Biochemist: The target is a CMP/dCMP-type deaminase domain-containing protein from Thalassomonas viridans.

Target sequence: MNIKQLLLSCVCLFAIPATNSAEYNITDRQRAAHKVINSAPQLFLFNPKGELIHHSRGFHSGLKKAFKNTEQVENAEQLKNNLLNLTQAPRNFDDYEFTLFYLGIDEGVGPCPPCRKQERLLEKIKDKMADKKINYHVVNIIQETYYLDE

Starting binder: MAELDSPETRRLTEEALRRLRAGADEAVVRDGDRVVYAKRLPDGRARVLFIKGDAVFELVYMDLN

This is the structural model for those sequences.
């Protein structure tokens, strides 16, 4: 279990019943091994039933509209399982109105201007939807640590 | 993705790798909305990001030999 992914788990168990945030640092090798699509940024939006109602590759300006989707995307179960196996995120979808995963590339790997653009939009959405119980997950693709140790 | 195989992307990739082989630590090669970013790694490979429009559509490692 990744307690740091829930951040503030000791302090915020009772302080963030409406919203939660977790962060994952994943190497590109790990992403590939779990067959998560090799693209960034990506968004994965789940409803309380754990159904994937939005998946996008590249900057997606229409994220706010995606919260209104009622249908699962194509290949939803495969996309979902690959992502959850990669992150080991909890399957507590029914505790939230929505669960949103954002996948981006860390600057240490290389520039990803569309990632930065997506992150700015996400901050605006978080502010606008602060009264909603949403579980946010941030997946950072980071460089291999062995390059730093050589 | 089929875009990685496009002649346009291949040309940008070849130029980026040429710059690294010539001694650069990094290369950014752009043609319109296509960008190839390549960085020399200590192990003799390049880490290459392929950008088109609003996405990084591929990240790969390539041999610089």
């Amino acid at each position: 279990m990744n307690i740091k992914q829930l951040l503030l788990s000791c302090v915020c168990l009772f302080a963030i019943p409406a919203t939660n945030s977790a962060e994952y640092n994943i190497t590109d090798r790990q992403r590939a091994a779990h067959k998560v699509i090799n693209s960034a940024p990506q968004l994965f939006l789940f409803n309380p039933k754990g159904e994937l109602i939005h998946h996008s590759r590249g900057f997606h300006s229409g994220l706010k509209k995606a919260f209104k989707n009622t249908e699962q995307v194509e290949n939803a179960e495969q996309l979902k399982n690959n992502l959850l196996n990669l992150t080991q995120a909890p399957r507590n979808f029914d505790d939230y109105e929505f669960t949103l995963f954002y996948l981006g590339i860390d600057e240490g790997v290389g520039p990803c201007p569309p990632c930065r653009k997506q992150e700015r939009l996400l901050e605006k959405i978080k502010d606008k939807m602060a009264d909603k119980k949403i579980n946010y997950h941030v997946v950072n693709i980071i460089q291999e640590t062995y390059y730093l140790d050589e | 993705m089929a875009e990685l195989d496009s002649p346009e992307t291949r040309r940008l990739t070849e130029e980026a790798l040429r710059r690294l082989r010539a001694g650069a630590d990094e290369a950014v090669v752009r043609d319109g909305d296509r960008v190839v970013y390549a960085k020399r790694l200590p192990d003799g490979r390049a880490r290459v990001l392929f950008i088109k429009g609003d996405a990084v559509f591929e990240l790969v490692y390539m041999d610089l030999n």

Structural biologist: All the structures and outcomes here come from comparing computed models, not from measurements.

Biochemist: What does Y37W do in the first trial?

Structural biologist: Predicted affinity is about the same, so the starting binder remains the working design. Tyr37 rests against the target's Gly110 and Pro111. Tryptophan keeps both contacts and reaches Val109 in the same loop, with no net benefit.

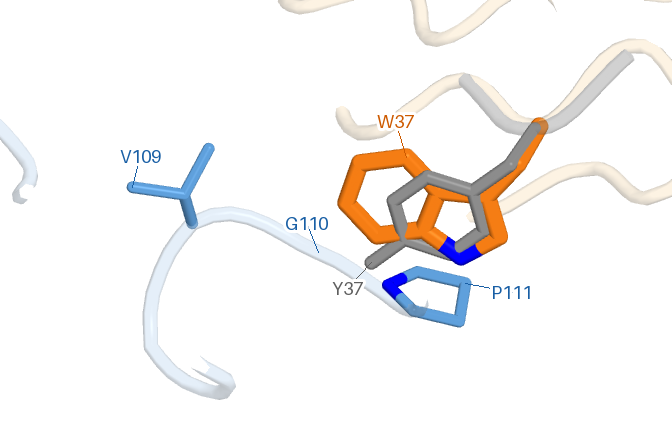
Y37W beside target Val109, Gly110 and Pro111, with the old side chain gray, the new one orange and target residues blue. Here and below, any dashes link polar atoms that lie close in one sampled model; the description keeps to bonds found in a majority of the models.

Biochemist: And D54E?

Structural biologist: The modelled interaction is essentially unchanged, and Asp54 stays. In this binder loop, either residue lies against the target's Phe59 and shares a backbone hydrogen bond with it. Glutamate adds a salt bridge to target Lys117, but gains no advantage.

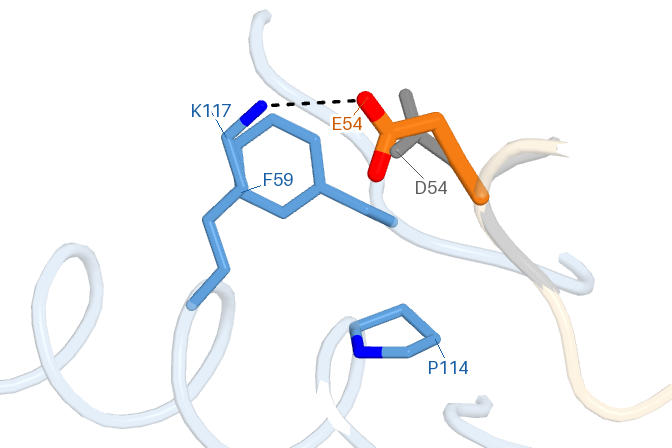
D54E with target Phe59, Pro114 and Lys117.

Biochemist: What about D54Q?

Structural biologist: It is a far poorer predicted binder, although the contacts with target Phe59 survive. Since glutamate is tolerated and its neutral counterpart is not, the negative charge probably matters, perhaps because the target's Lys117 is nearby.

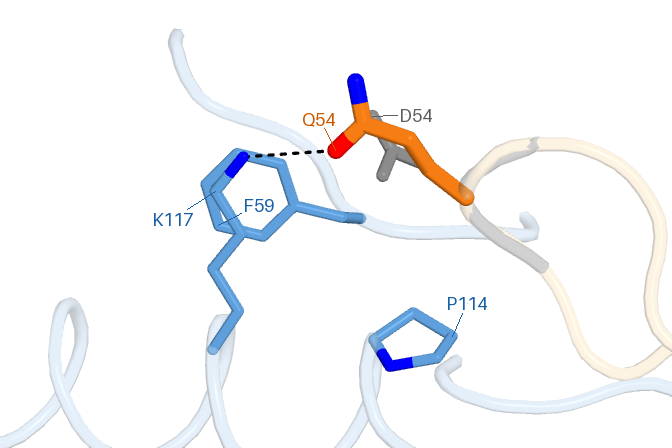
D54Q with target Phe59, Pro114 and Lys117.

Biochemist: How does L4N fare?

Structural biologist: It underperforms in silico. Neither residue at this loop position makes steady contact with the target. A few contacts shift elsewhere, but they offer no clear explanation.

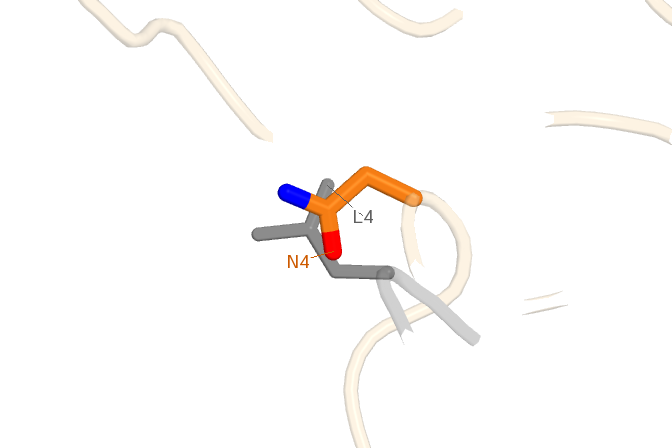
L4N, with no target residue close enough to be drawn.

Biochemist: What happens with R45Y?

Structural biologist: Predicted affinity is much lower. Arg45, on the binder's third strand, hydrogen-bonds to the target's Tyr146 and Tyr147, despite sitting near the like charge of target Arg29. Tyrosine has no stable contact, so losing those bonds may outweigh any relief from repulsion.

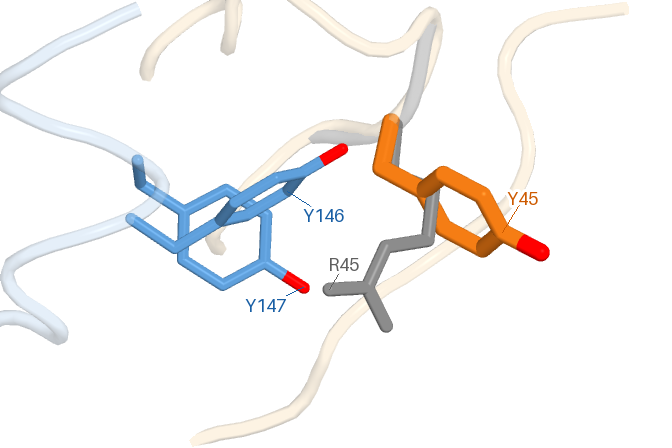
R45Y with target Tyr146 and Tyr147.

Biochemist: And R47W, on the same strand?

Structural biologist: The modelled interaction gets much weaker. Arg47 hydrogen-bonds to the backbone of target Gly108 and Val109. Tryptophan still touches Val109 and reaches target Asp28, but loses those bonds. Arginine's flexible reach and multiple donors seem to suit this loop better than aromatic bulk.

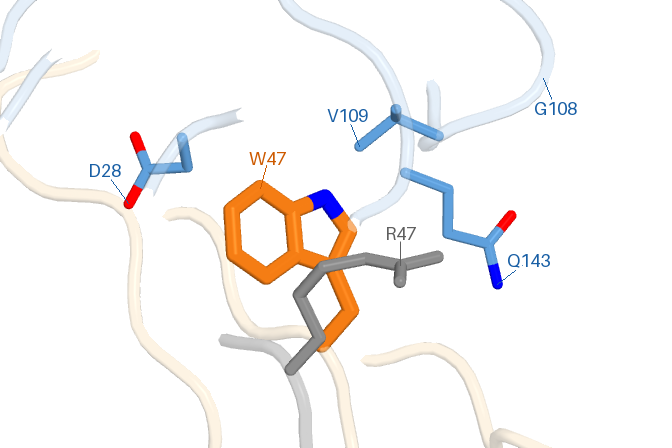
R47W with target Asp28, Gly108, Val109 and Gln143.

Biochemist: What does Y37V give?

Structural biologist: A far poorer predicted binder. Tyrosine covers target Gly110 and Pro111, whereas the valine variant cannot be placed reliably on the target. Given that tryptophan is tolerated, this second-strand position probably needs a broad aromatic face against the proline.

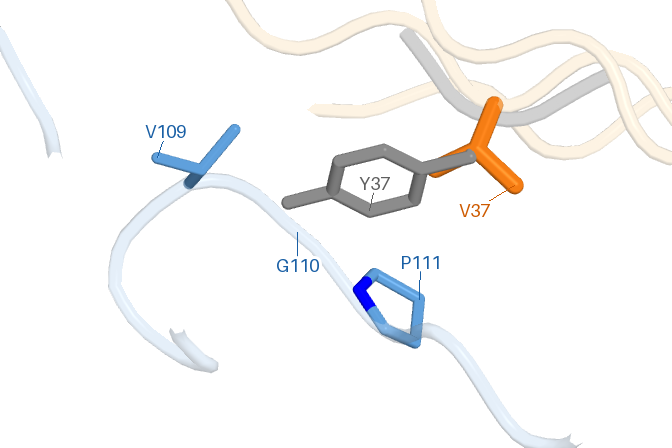
Y37V with target Val109, Gly110 and Pro111.

Biochemist: How about V56L?

Structural biologist: It performs about equally in silico, so Val56 is retained on the fourth strand. Leucine preserves the backbone hydrogen bonds to target Ser39 and Ala40 and the nonpolar contacts with Ile105 and Cys112. It also leans on Ala40, suggesting room for a little more bulk.

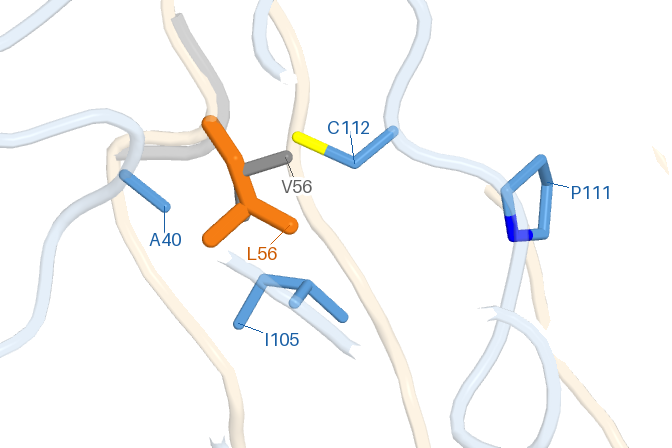
V56L with target Ala40, Ile105, Pro111 and Cys112.

Biochemist: What is the effect of L49Y?

Structural biologist: Predicted affinity drops sharply. Leu49, on the third strand, sits against target Ile105 and Gly110. Tyrosine gives up Ile105 and hydrogen-bonds to the backbone of target Gly110 and Pro111. Other bonds disappear, including that from binder Arg47 to target Gly108, so the ring may disturb its neighbours.

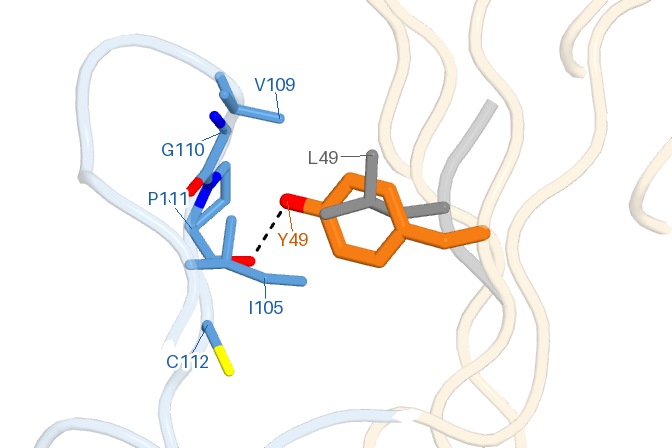
L49Y with target Ile105 and Val109 through Cys112.

Biochemist: And Y61Q?

Structural biologist: Predicted binding hardly changes, and the replacement is not kept. Tyr61, on the fourth strand, contacts target Tyr147, while glutamine only grazes target Glu144 and Tyr146. That aromatic contact appears dispensable.

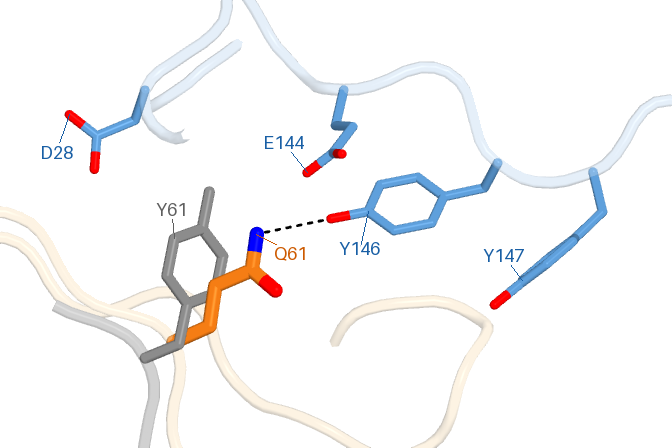
Y61Q with target Asp28, Glu144, Tyr146 and Tyr147.

Biochemist: How does L59H compare?

Structural biologist: It underperforms badly in silico. Leu59, also on the fourth strand, touches target Asp28, and its backbone hydrogen-bonds to target Asn38. Histidine gains a bond to Asp28 but loses the one to Asn38, possibly because the strand sits differently.

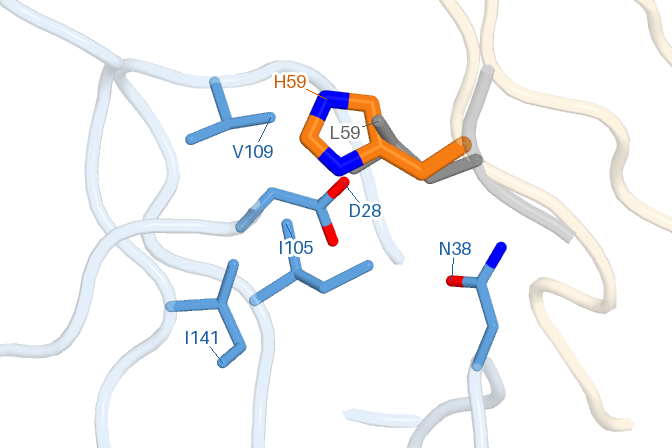
L59H with target Asp28, Asn38, Ile105, Val109 and Ile141.

Biochemist: And L59G?

Structural biologist: The modelled interaction becomes far weaker. Glycine holds neither of leucine's contacts, and binder Val56 loses its backbone bond to target Ser39. Leucine's side chain may help position this strand for hydrogen bonding.

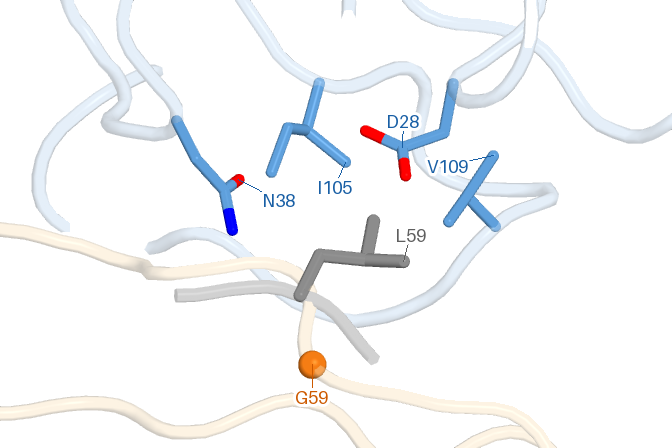
L59G with target Asp28, Asn38, Ile105 and Val109.

Biochemist: What happens with A55E?

Structural biologist: It is a better predicted binder and becomes the working design. Ala55, on the fourth strand, only brushes the target. Glutamate reaches target Arg57 and Gly58, forming a salt bridge with Arg57 and a hydrogen bond with Ser39. Binder Val56 loses its own bond to Ser39, but the new polar pairings plausibly more than compensate.

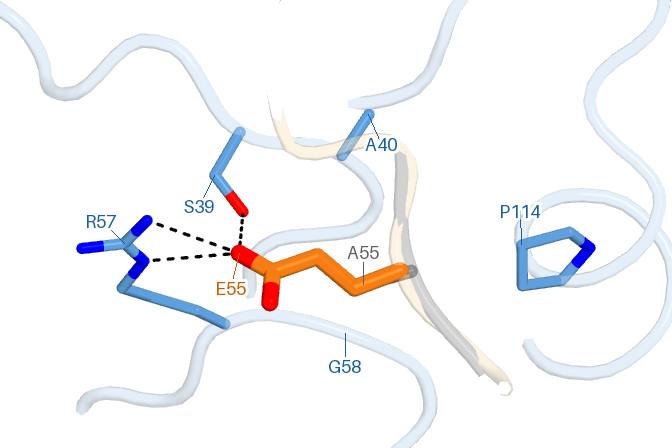
A55E with target Ser39, Ala40, Arg57, Gly58 and Pro114.

Biochemist: What does I51F do on that background?

Structural biologist: Predicted affinity stays about level, so Ile51 remains. This third-strand residue skims target Pro111 and Pro113. Phenylalanine settles against target Cys112 and Pro113, but binder Val56 loses contact with Cys112, which may make it an even trade.

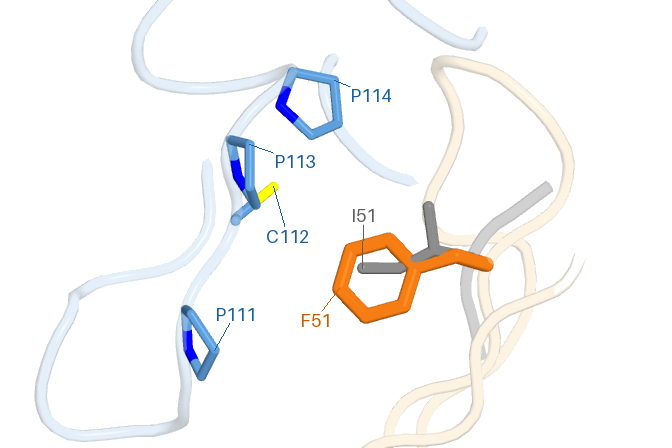
I51F with target Pro111, Cys112, Pro113 and Pro114.

Biochemist: How about E58A?

Structural biologist: It outperforms the working design in silico and is carried forward with A55E. Glu58, on the fourth strand, hydrogen-bonds to target Asn38, which alanine scarcely reaches, so the contacts do not explain the gain. Perhaps that bond fails to repay the cost of stripping water from a charged group.

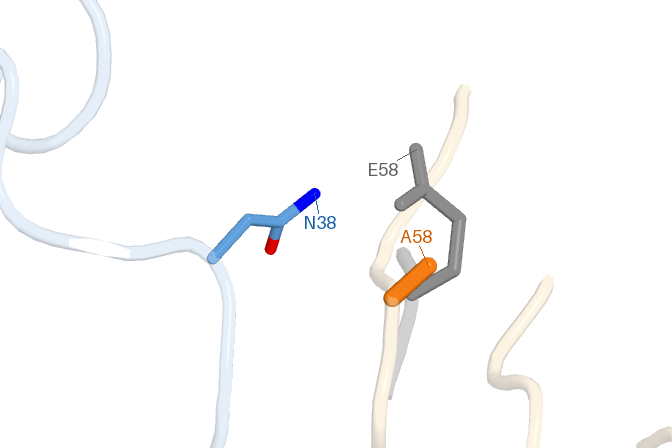
E58A with target Asn38.

Biochemist: And I51F with both replacements present?

Structural biologist: Again the modelled interaction is about as strong, and isoleucine stays. The ring now meets target Pro114 as well as Cys112 and Pro113, but binder Val56 and Leu49 lose touch with target Cys112 and Pro111, respectively.

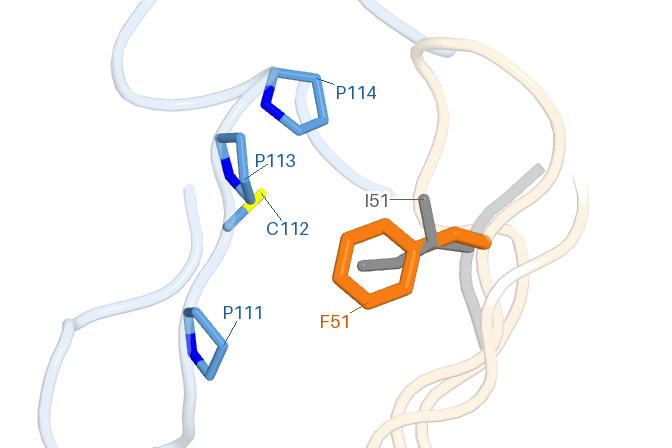
I51F with target Pro111 through Pro114.

Biochemist: What does V56W give?

Structural biologist: Much lower predicted affinity. Tryptophan keeps the backbone bond with target Ala40, but leaves Cys112 and spreads onto Asn38 and Ser39. Binder Leu59 also loses its bond to Asn38. A site that accepts valine or leucine is probably too tight for this ring system.

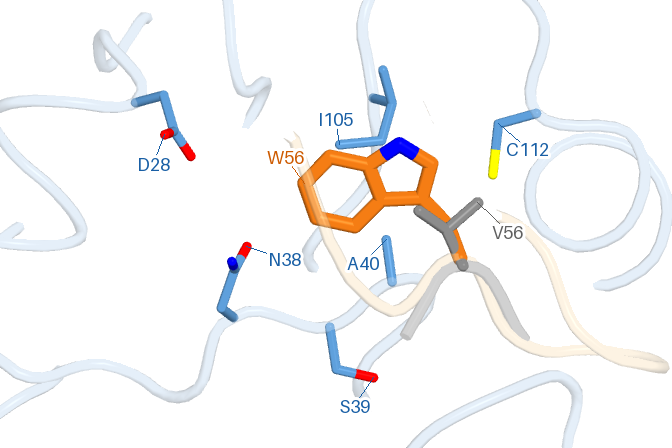
V56W with target Asn38, Ser39, Ala40, Ile105 and Cys112.

Biochemist: And F50M?

Structural biologist: There is no appreciable difference in silico, so Phe50 is kept. Although this position lies on the third strand, neither side chain engages the target consistently.

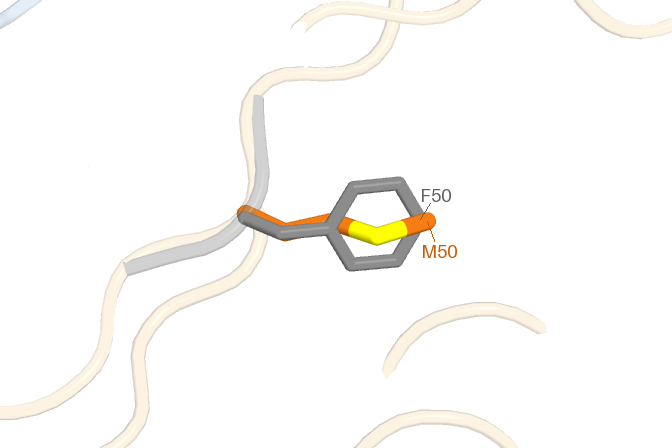
F50M, with no target residue near enough to show.

Biochemist: How does L59F fare?

Structural biologist: It is a poorer predicted binder. In the working design, Leu59 contacts target Asp28 and Val109. Phenylalanine keeps both and adds target Ile141, but loses the backbone bond to Asn38. Histidine and glycine lose it too, which suggests that leucine's shape helps maintain it.

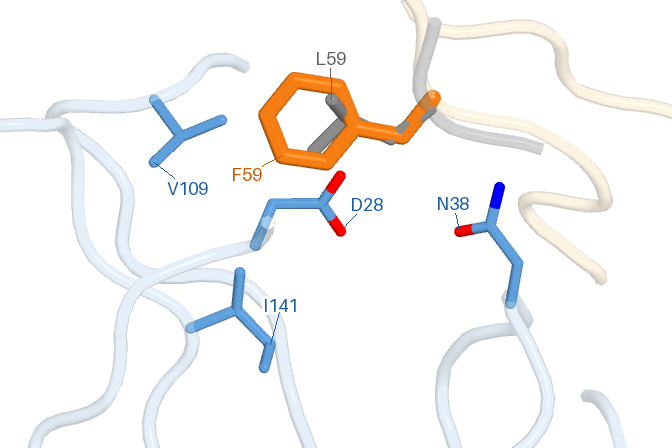
L59F with target Asp28, Asn38, Val109 and Ile141.

Biochemist: Which design is best overall?

Structural biologist: The one carrying A55E+E58A. It is a far better predicted binder than the starting design, and its interface is modelled with confidence.

Final sequence: MAELDSPETRRLTEEALRRLRAGADEAVVRDGDRVVYAKRLPDGRARVLFIKGDEVFALVYMDLN

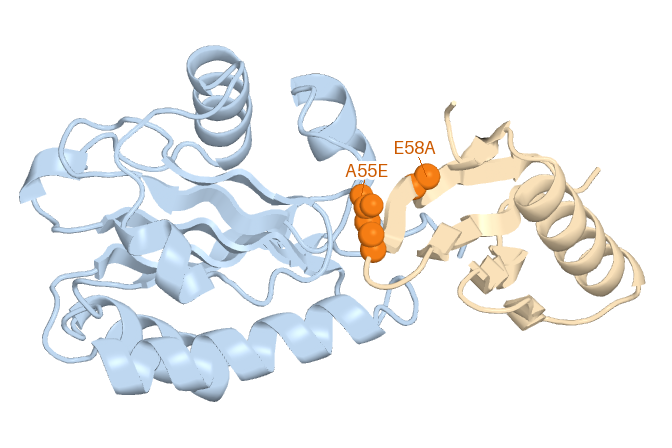
The final complex, with the target pale blue, the binder pale orange and the A55E+E58A side chains as orange spheres.

Biochemist: So what does this target want from a binder?

Structural biologist: The predictions favor a binder whose backbone hydrogen-bonds to the target at positions 54, 56 and 59, pairing with target Phe59, Ala40 and Asn38, respectively. They favor acidic side chains at 54 and 55, which in the final model form salt bridges with target Lys117 and Arg57. Binder position 56 suits valine or leucine, 58 does better with alanine than glutamate, and 59 prefers leucine.

Against the target loop from Gly108 to Pro111, they favor an aromatic residue at binder position 37, arginine at 47 to bond with the loop's backbone, and leucine at 49.

The predictions argue against neutralizing position 54, shrinking 37 or 59, and putting aromatic rings at 45, 47, 49, 56 or 59. Binder Arg45 is worth keeping, though it has no steady contact in the final model, while 50, 51 and 61 tolerate the replacements tried. An added contact is no guarantee of higher predicted affinity, particularly when it displaces an existing one.